# Side-chain chemistry at a minibinder interface with a bacterial DNA methyltransferase

A protein surface that mixes exposed hydrocarbon with charged side chains sets a binder two competing tasks: it must cover the nonpolar atoms while leaving the polar ones either hydrated or paired. Such was the site considered here, on a bacterial methylated-DNA--protein-cysteine methyltransferase. All structures and effects on binding were computed, and represent plausible estimates rather than measurements.

Target sequence: MAKTVTRTIQTGGEKYSLETRLGRLSLVFSLRGLRRLLIYPDADNISTGGPEPPHVWQAEVVQALRNYFAGRAHNFDHLKLDLKGTPFQLRVWAALRMIPFGTTVSYGELGRNLGLPKGARAVGGALRANPLPIIIPCHRVVSADGSLGGFSAGLQVKHWLLEHEQGFKDAAI

Starting minibinder, 76 residues: MDADAEEFLEEFKDDPPMMRFLIRLWLRQFERRGYDISTPENRERFRREIRELRRRWEKIYRESGSEEARRDLRRR

A model of the two together, with the target as the first chain:
Amino acid sequence: MAKTVTRTIQTGGEKYSLETRLGRLSLVFSLRGLRRLLIYPDADNISTGGPEPPHVWQAEVVQALRNYFAGRAHNFDHLKLDLKGTPFQLRVWAALRMIPFGTTVSYGELGRNLGLPKGARAVGGALRANPLPIIIPCHRVVSADGSLGGFSAGLQVKHWLLEHEQGFKDAAI
Amino acid sequence: MDADAEEFLEEFKDDPPMMRFLIRLWLRQFERRGYDISTPENRERFRREIRELRRRWEKIYRESGSEEARRDLRRR
């Protein structure tokens, strides 16, 4: 298990890096919470040291992600998140957070149960706009035939996350 | 999902459609963890998980901070 946190002075928030088996995660924190998570895949990732985040709530985000990648029990519900989006996006993202680890649903199923019986494309749009992949698990939404559909960080990453979750039965809270 | 699971899900028929959908997902995951839903002990265990699921749903809704997201949720 490897972890690197890099703090930068910048516009719009504090940036930290977390090294994982999937690759580097870039975390952007605002004063209100985690605002962005970017995935940079790298199968040969080797972590070097860096400072820990200065605030306990930032460190909680990092630790929860480390637990996710280790297949350990983790809890994303207590994390401070700074989500901005349209009312529809926020509704979709809230529903995504409730999909259990190791489970998938189809775009159509999700749309129908959000009150949009023909809303698979609108759901797909909201998934593409997801600012916090993994934490808001848009990778758990697949096509009705089981094919992956889309994913903003690439289908390789989506496949990796799904295979990772299939390897652990009891990691969900 | 077998007949015992479908019969048990009738307990949740009055939950909003989104919650009923989530309960099905969580039952599938519950059984994937190896719990047999046909036993009274495991039914009670699952009921406890669903009470927590409802609490989580409300918390996530509140943490979103959107008045419009709250108005769109069927439980509110």

In the starting model, binder helix 2 laid M18, F21, L22, L25 and W26 across a patch including target A95, M98, P100, V105 and N113. From helix 3, L53, W57 and I60 covered target A94, M98 and their neighbours, while R56 formed a salt bridge with target D77. Each round was compared with the parent, the best design up to that point.

## Round 1: M18I/R28Q/R32I

These helix 2 edits were predicted to be neutral and were not retained. I18 kept methionine's contacts with target A95 and N113, adding L114 and a backbone hydrogen bond to N113. Q28 gave up a marginal contact, and I32 lay against target K169 as arginine had.

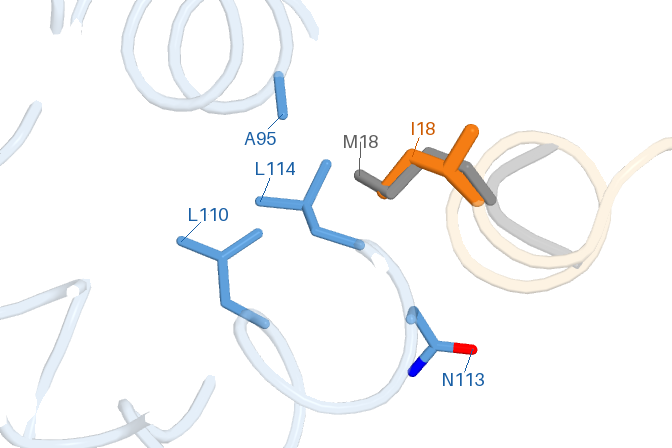
M18I beside target A95, L110, N113 and L114, with the old side chain gray, the new one orange and target residues blue. Only one of the repeated predictions is pictured each time, with dashes for its possible hydrogen bonds; the text follows the consensus of the predictions, so the two can differ.

## Round 2: W26Y/E63I

W26Y/E63I ranked level with the parent, which remained in place. On helix 2, tyrosine reproduced tryptophan's hydrogen bond to the target M98 backbone and its packing against P100, plausibly because both offer an aromatic ring bearing a donor. Position 63, on helix 3, made no lasting contact in either form.

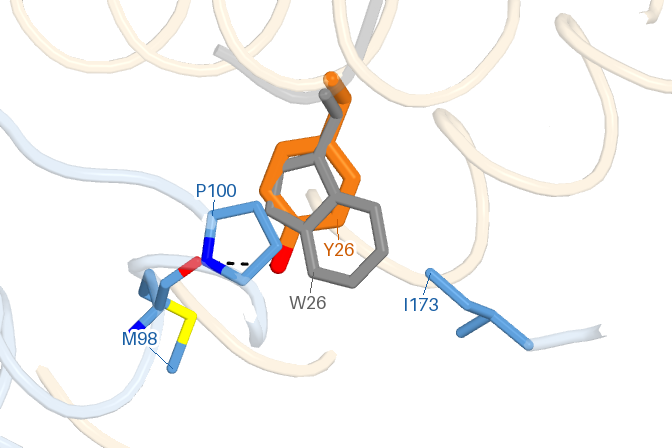
W26Y with target M98, P100 and I173.

## Round 3: P17R/W26Y

The calculation favored P17R/W26Y, and both edits were carried forward. On helix 2, P17 had only grazed target N113, whereas the longer arginine rested against it and hydrogen-bonded to the R112 backbone. Y26 preserved the tryptophan's contacts, and binder R32 gained a hydrogen bond to target T103. The added polar contacts may explain the gain, although neither edit was tested alone.

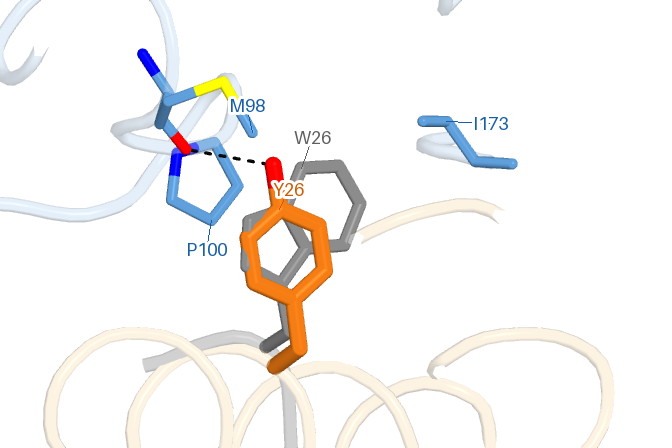
W26Y alongside target M98, P100 and I173.

## Round 4: R56Q/E68Q

R56Q/E68Q ranked lower than the new parent. Binder R56 had formed a salt bridge with target D77, and E68, on helix 4, another with target R91. Q56 still hydrogen-bonded to the aspartate, but Q68 disengaged. Neutral amides apparently could not replace the charge pairing at one or both positions.

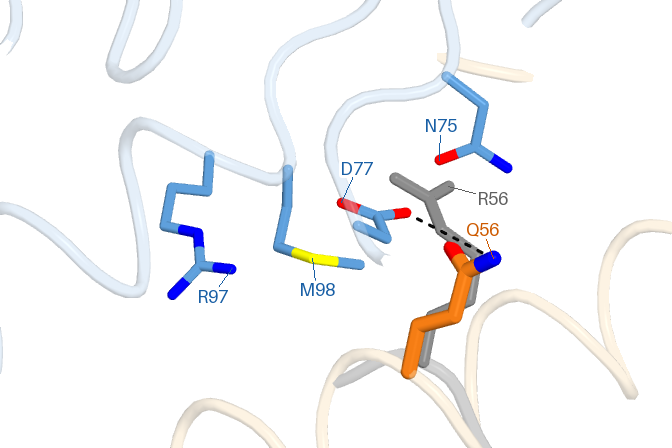
R56Q with target N75, D77, R97 and M98.

## Round 5: R56M/S64A

This pair of helix 3 edits was predicted to be deleterious. M56 retained packing against target D77 and M98 without the salt bridge, while A64 drew away from target L90. Together with round 4, this suggested that arginine's charge mattered beyond its length.

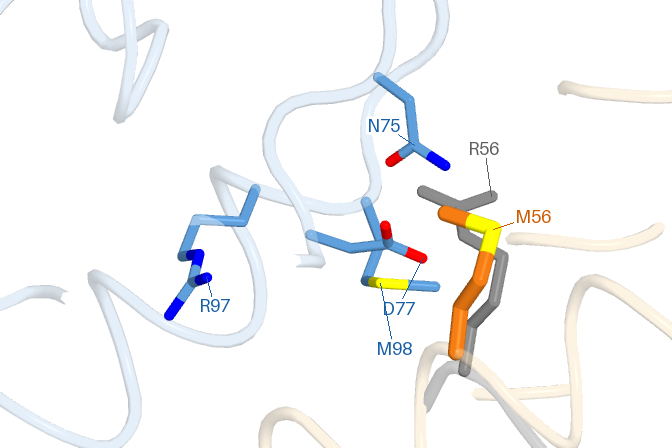
R56M near target N75, D77, R97 and M98.

## Round 6: R32K/K59I

R32K/K59I left the ranking essentially unchanged and was set aside. K32 lost arginine's hydrogen bond to target T103 and merely brushed D170, while I59, on helix 3, lost a faint contact with target D77. The T103 bond therefore seemed dispensable, as exposed hydrogen bonds competing with water often are.

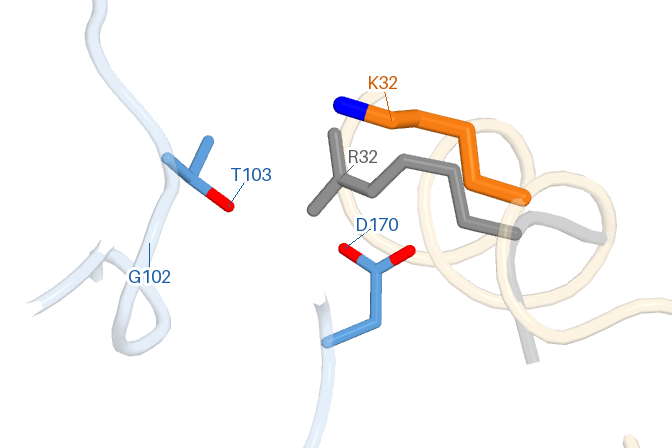
R32K with target G102, T103 and D170.

## Round 7: Y26W/Y61I

The calculation was indifferent to Y26W/Y61I, so the parent stood. The restored tryptophan kept the bond to the target M98 backbone and also reached I173. On helix 3, I61 lost tyrosine's contact with target R91, but binder A69 and D72 now met that residue, perhaps in compensation.

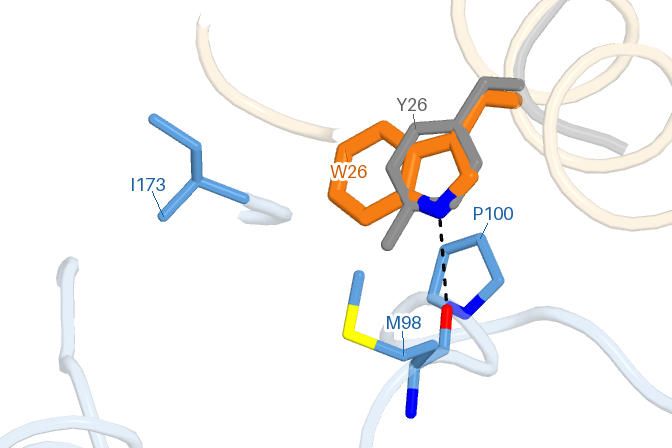
Y26W with target M98, P100 and I173.

## Round 8: L22E/L53F

L22E/L53F was strongly disfavored. Both leucines had lain against target M98, and the variant could not be placed reliably on the target. Burying a carboxylate beside methionine would carry a large desolvation cost, making E22 a plausible cause, though crowding by F53 could not be excluded.

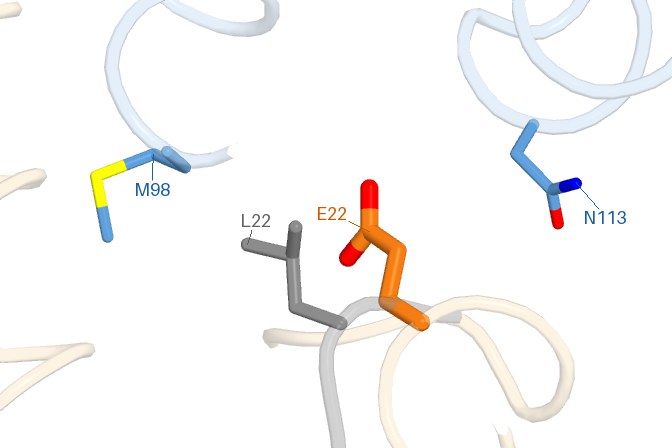
L22E, superimposed on the parent's pose, with target M98 and N113.

## Round 9: F21M/Y61F

F21M/Y61F was predicted to be neutral and was not adopted. Flexible M21 covered target V105, E109 and N113 as phenylalanine had, and added L110. The ring at binder position 61 shifted from target R91 to A94 and A95, which binder W57 relinquished, so that coverage there was largely redistributed.

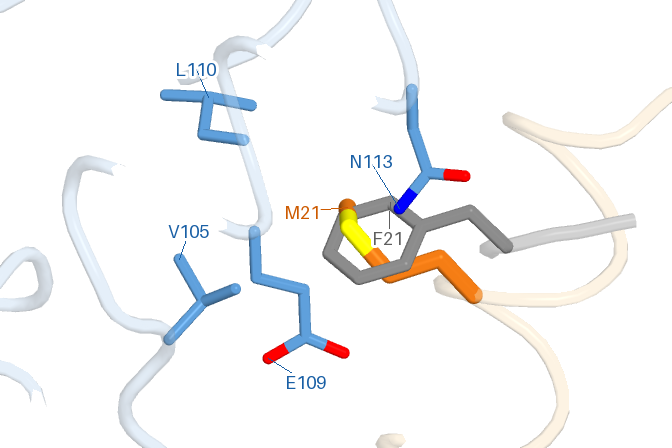
F21M among target V105, E109, L110 and N113.

## Round 10: M18L/E68A

With M18L/E68A the design ranked about the same, and the parent was kept. L18 held target A95 and N113 but lost L114. A68 exchanged the salt bridge with target R91 for contact with P87. Tolerance of that loss hinted that position 56 had been the more sensitive site in round 4.

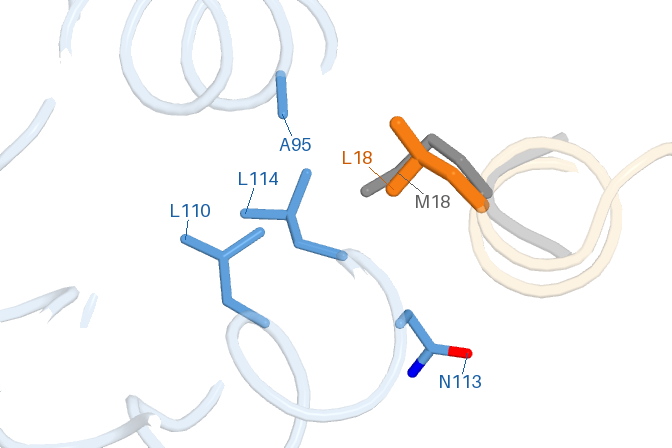
M18L with target A95, L110, N113 and L114.

## Round 11: R33E/L53F/K59A

The calculation disfavored R33E/L53F/K59A. On helix 2, E33 lost arginine's contact with target I173. F53 still touched target M98, and A59 shed only a marginal contact. The unedited binder Y26, however, lost its hold on both the target M98 backbone and P100. That disturbance may explain the decline, but it could not be assigned to one edit.

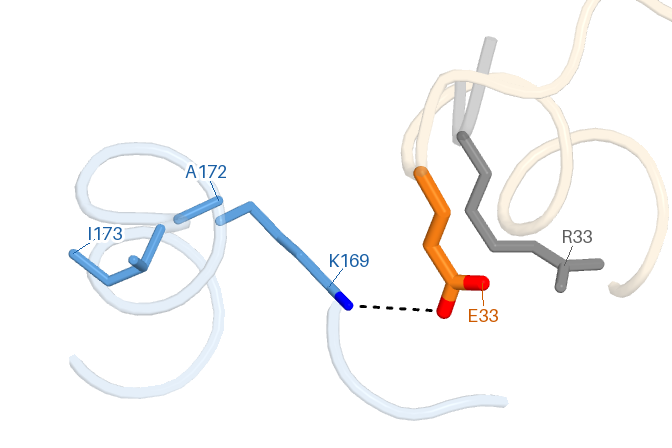
R33E beside target K169, A172 and I173.

## Round 12: F21K/R33N/S66Q

This combination ranked far lower than the parent, and no dependable complex emerged. F21 had covered target V105, E109 and N113, R33 had touched target I173, and loop residue S66 had lacked a steady partner. Lysine probably suited the nonpolar surface around target V105 poorly, despite the nearby glutamate, although its effect was not isolated.

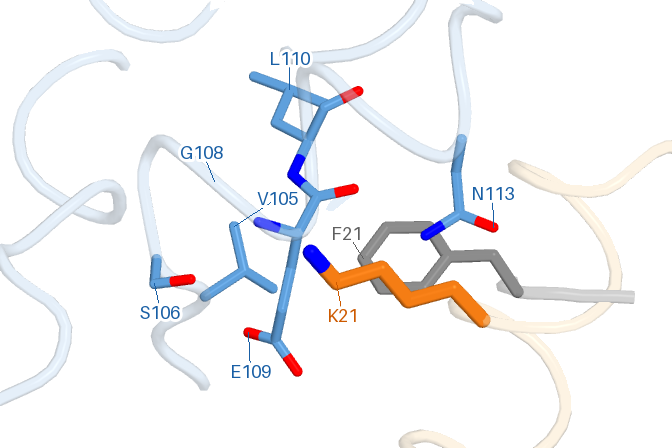
F21K, overlaid on the parent's pose, with target V105, S106, G108, E109, L110 and N113.

## Round 13: M18L/F21W/W57M

M18L/F21W/W57M was predicted to be beneficial and became the parent. W21 kept phenylalanine's contacts, reached target L110 and hydrogen-bonded to E109, which an indole can do and a phenyl ring cannot. L18 only skimmed target N113 and L114. The slimmer M57 retained target M98 but vacated A94 and A95, where binder Y61 gained packing and a hydrogen bond to the A95 backbone. The benefit may have come from either helix or from both.

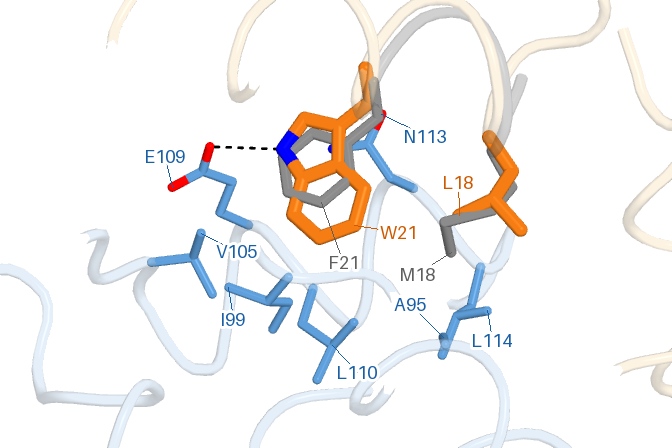
F21W and M18L with target A95, I99, V105, E109, L110, N113 and L114.

## Round 14: L25Y/R56V

L25Y/R56V was predicted to be severely deleterious, leaving no credible binding geometry. L25 had sat against target P100 and V105, where tyrosine may have been too large. Valine, a poor helix former, could replace neither R56's salt bridge to target D77 nor its hydrogen bond to the R97 backbone. Either edit might have sufficed.

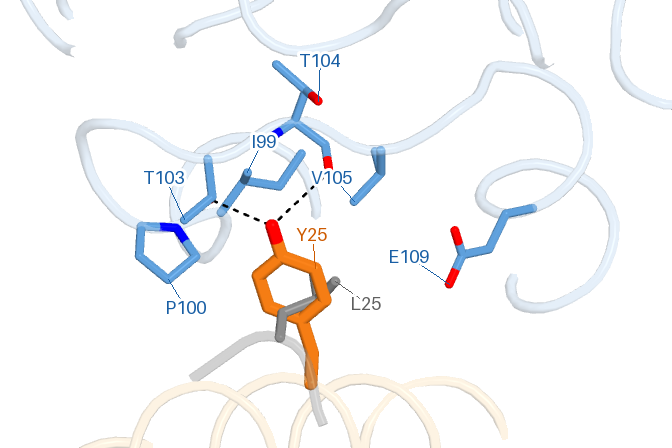
L25Y, placed on the parent's pose, with target I99, P100, T103, T104, V105 and E109.

## Round 15: M57I/A69Y

M57I/A69Y ranked below the parent. I57 still met target M98, while the side chain at 69, on helix 4, moved from target R91 to A94. Binder Y61 lost its bond to the target A95 backbone, and binder I60 its contact with target D77. The added ring or the branched isoleucine may have disrupted the packing of helix 3.

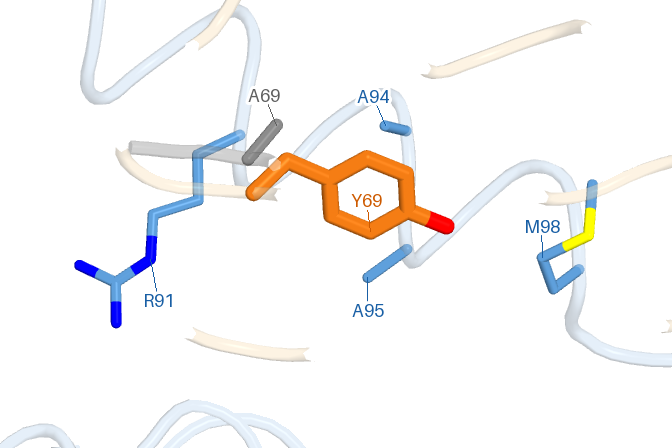
A69Y with target R91, A94, A95 and M98.

## Round 16: L25I/R75T

No appreciable change in rank followed L25I/R75T, and neither edit was kept. Isoleucine, the same size as leucine, preserved contact with target P100 and V105. R75T removed a binder loop charge from beside target R91, but any relief may have been offset by the hydrogen bonds that binder R17 and R32 lost.

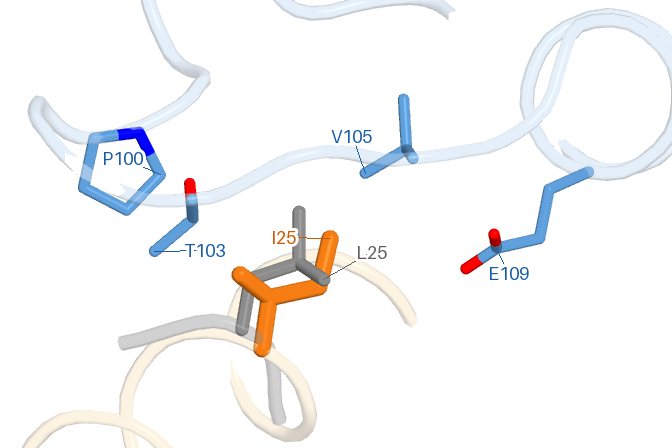
L25I with target P100, T103, V105 and E109.

## Round 17: R17W/I60K/E68A

These edits were disfavored by the calculation. W17 hydrogen-bonded to target N113 in place of the R112 backbone, and A68 kept target R91 but lost P87. K60 gained a salt bridge with target D77, yet gave up isoleucine's contact with A94 and brought positive charge close to R97. Repulsion and poorer packing may have outweighed the new ion pair.

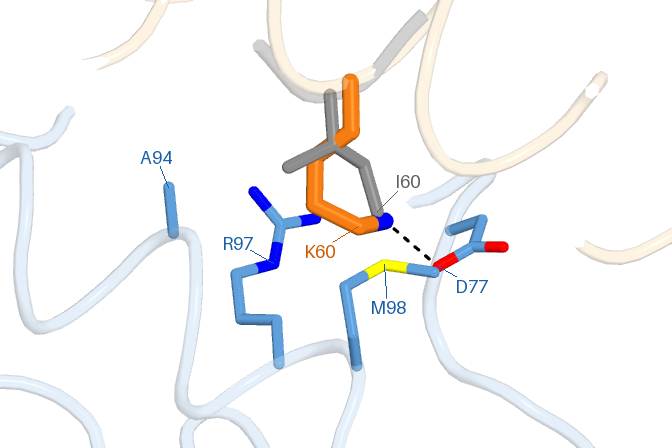
I60K among target D77, A94, R97 and M98.

## Round 18: L22Y/R33Q/A69D

L22Y/R33Q/A69D ranked lower and was discarded. Y22 stayed on target M98 and hydrogen-bonded to the A95 backbone, while binder Y61 lost its bond there, suggesting competition for one partner. Q33 lost only glancing contacts, and D69 remained against target R91. Binder R17 also detached from target R112 and N113, another possible cost.

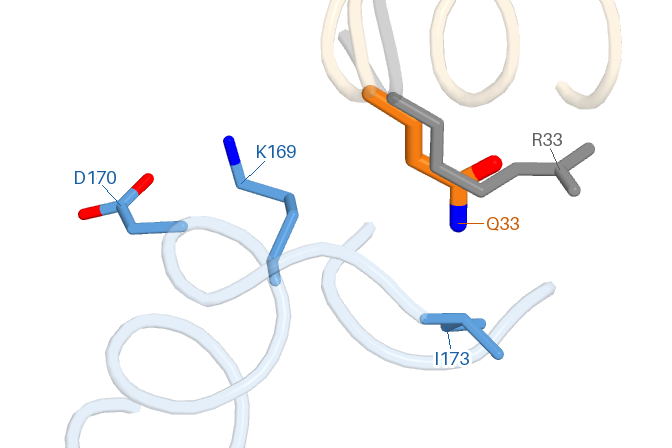
R33Q near target K169, D170 and I173.

## The resulting design

The best design was that of round 13, which carried P17R/M18L/F21W/W26Y/W57M and ranked far higher than the start, with a confidently predicted interface.

Final sequence: MDADAEEFLEEFKDDPRLMRWLIRLYLRQFERRGYDISTPENRERFRREIRELRRRMEKIYRESGSEEARRDLRRR

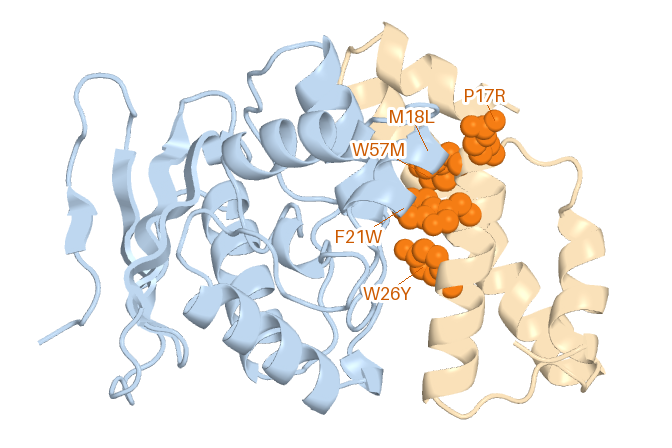
The final complex, with the target pale blue, the binder pale orange and side chains that differ from the start as orange spheres.

## What the target asked of a binder

The predictions favored a nonpolar centre over target M98, P100 and V105, supplied by binder L22, leucine or isoleucine at 25, M57 and I60. Around it they favored aromatic side chains able to donate hydrogen bonds: W21 to target E109, tyrosine or tryptophan at 26 to the target M98 backbone, and Y61 to the target A95 backbone. At the rim, the preferred design paired R56 with target D77 and R17 with the target R112 backbone, while helix 4 covered target R91. Binder positions 18 and 32 appeared permissive.

The calculations argued against charge at binder positions 21, 22 and 60, against bulky rings at 22, 25, 53 and 69, and against replacing R56, since every variant lacking it ranked lower. Because edits always came in groups, these preferences remained inferences about individual positions.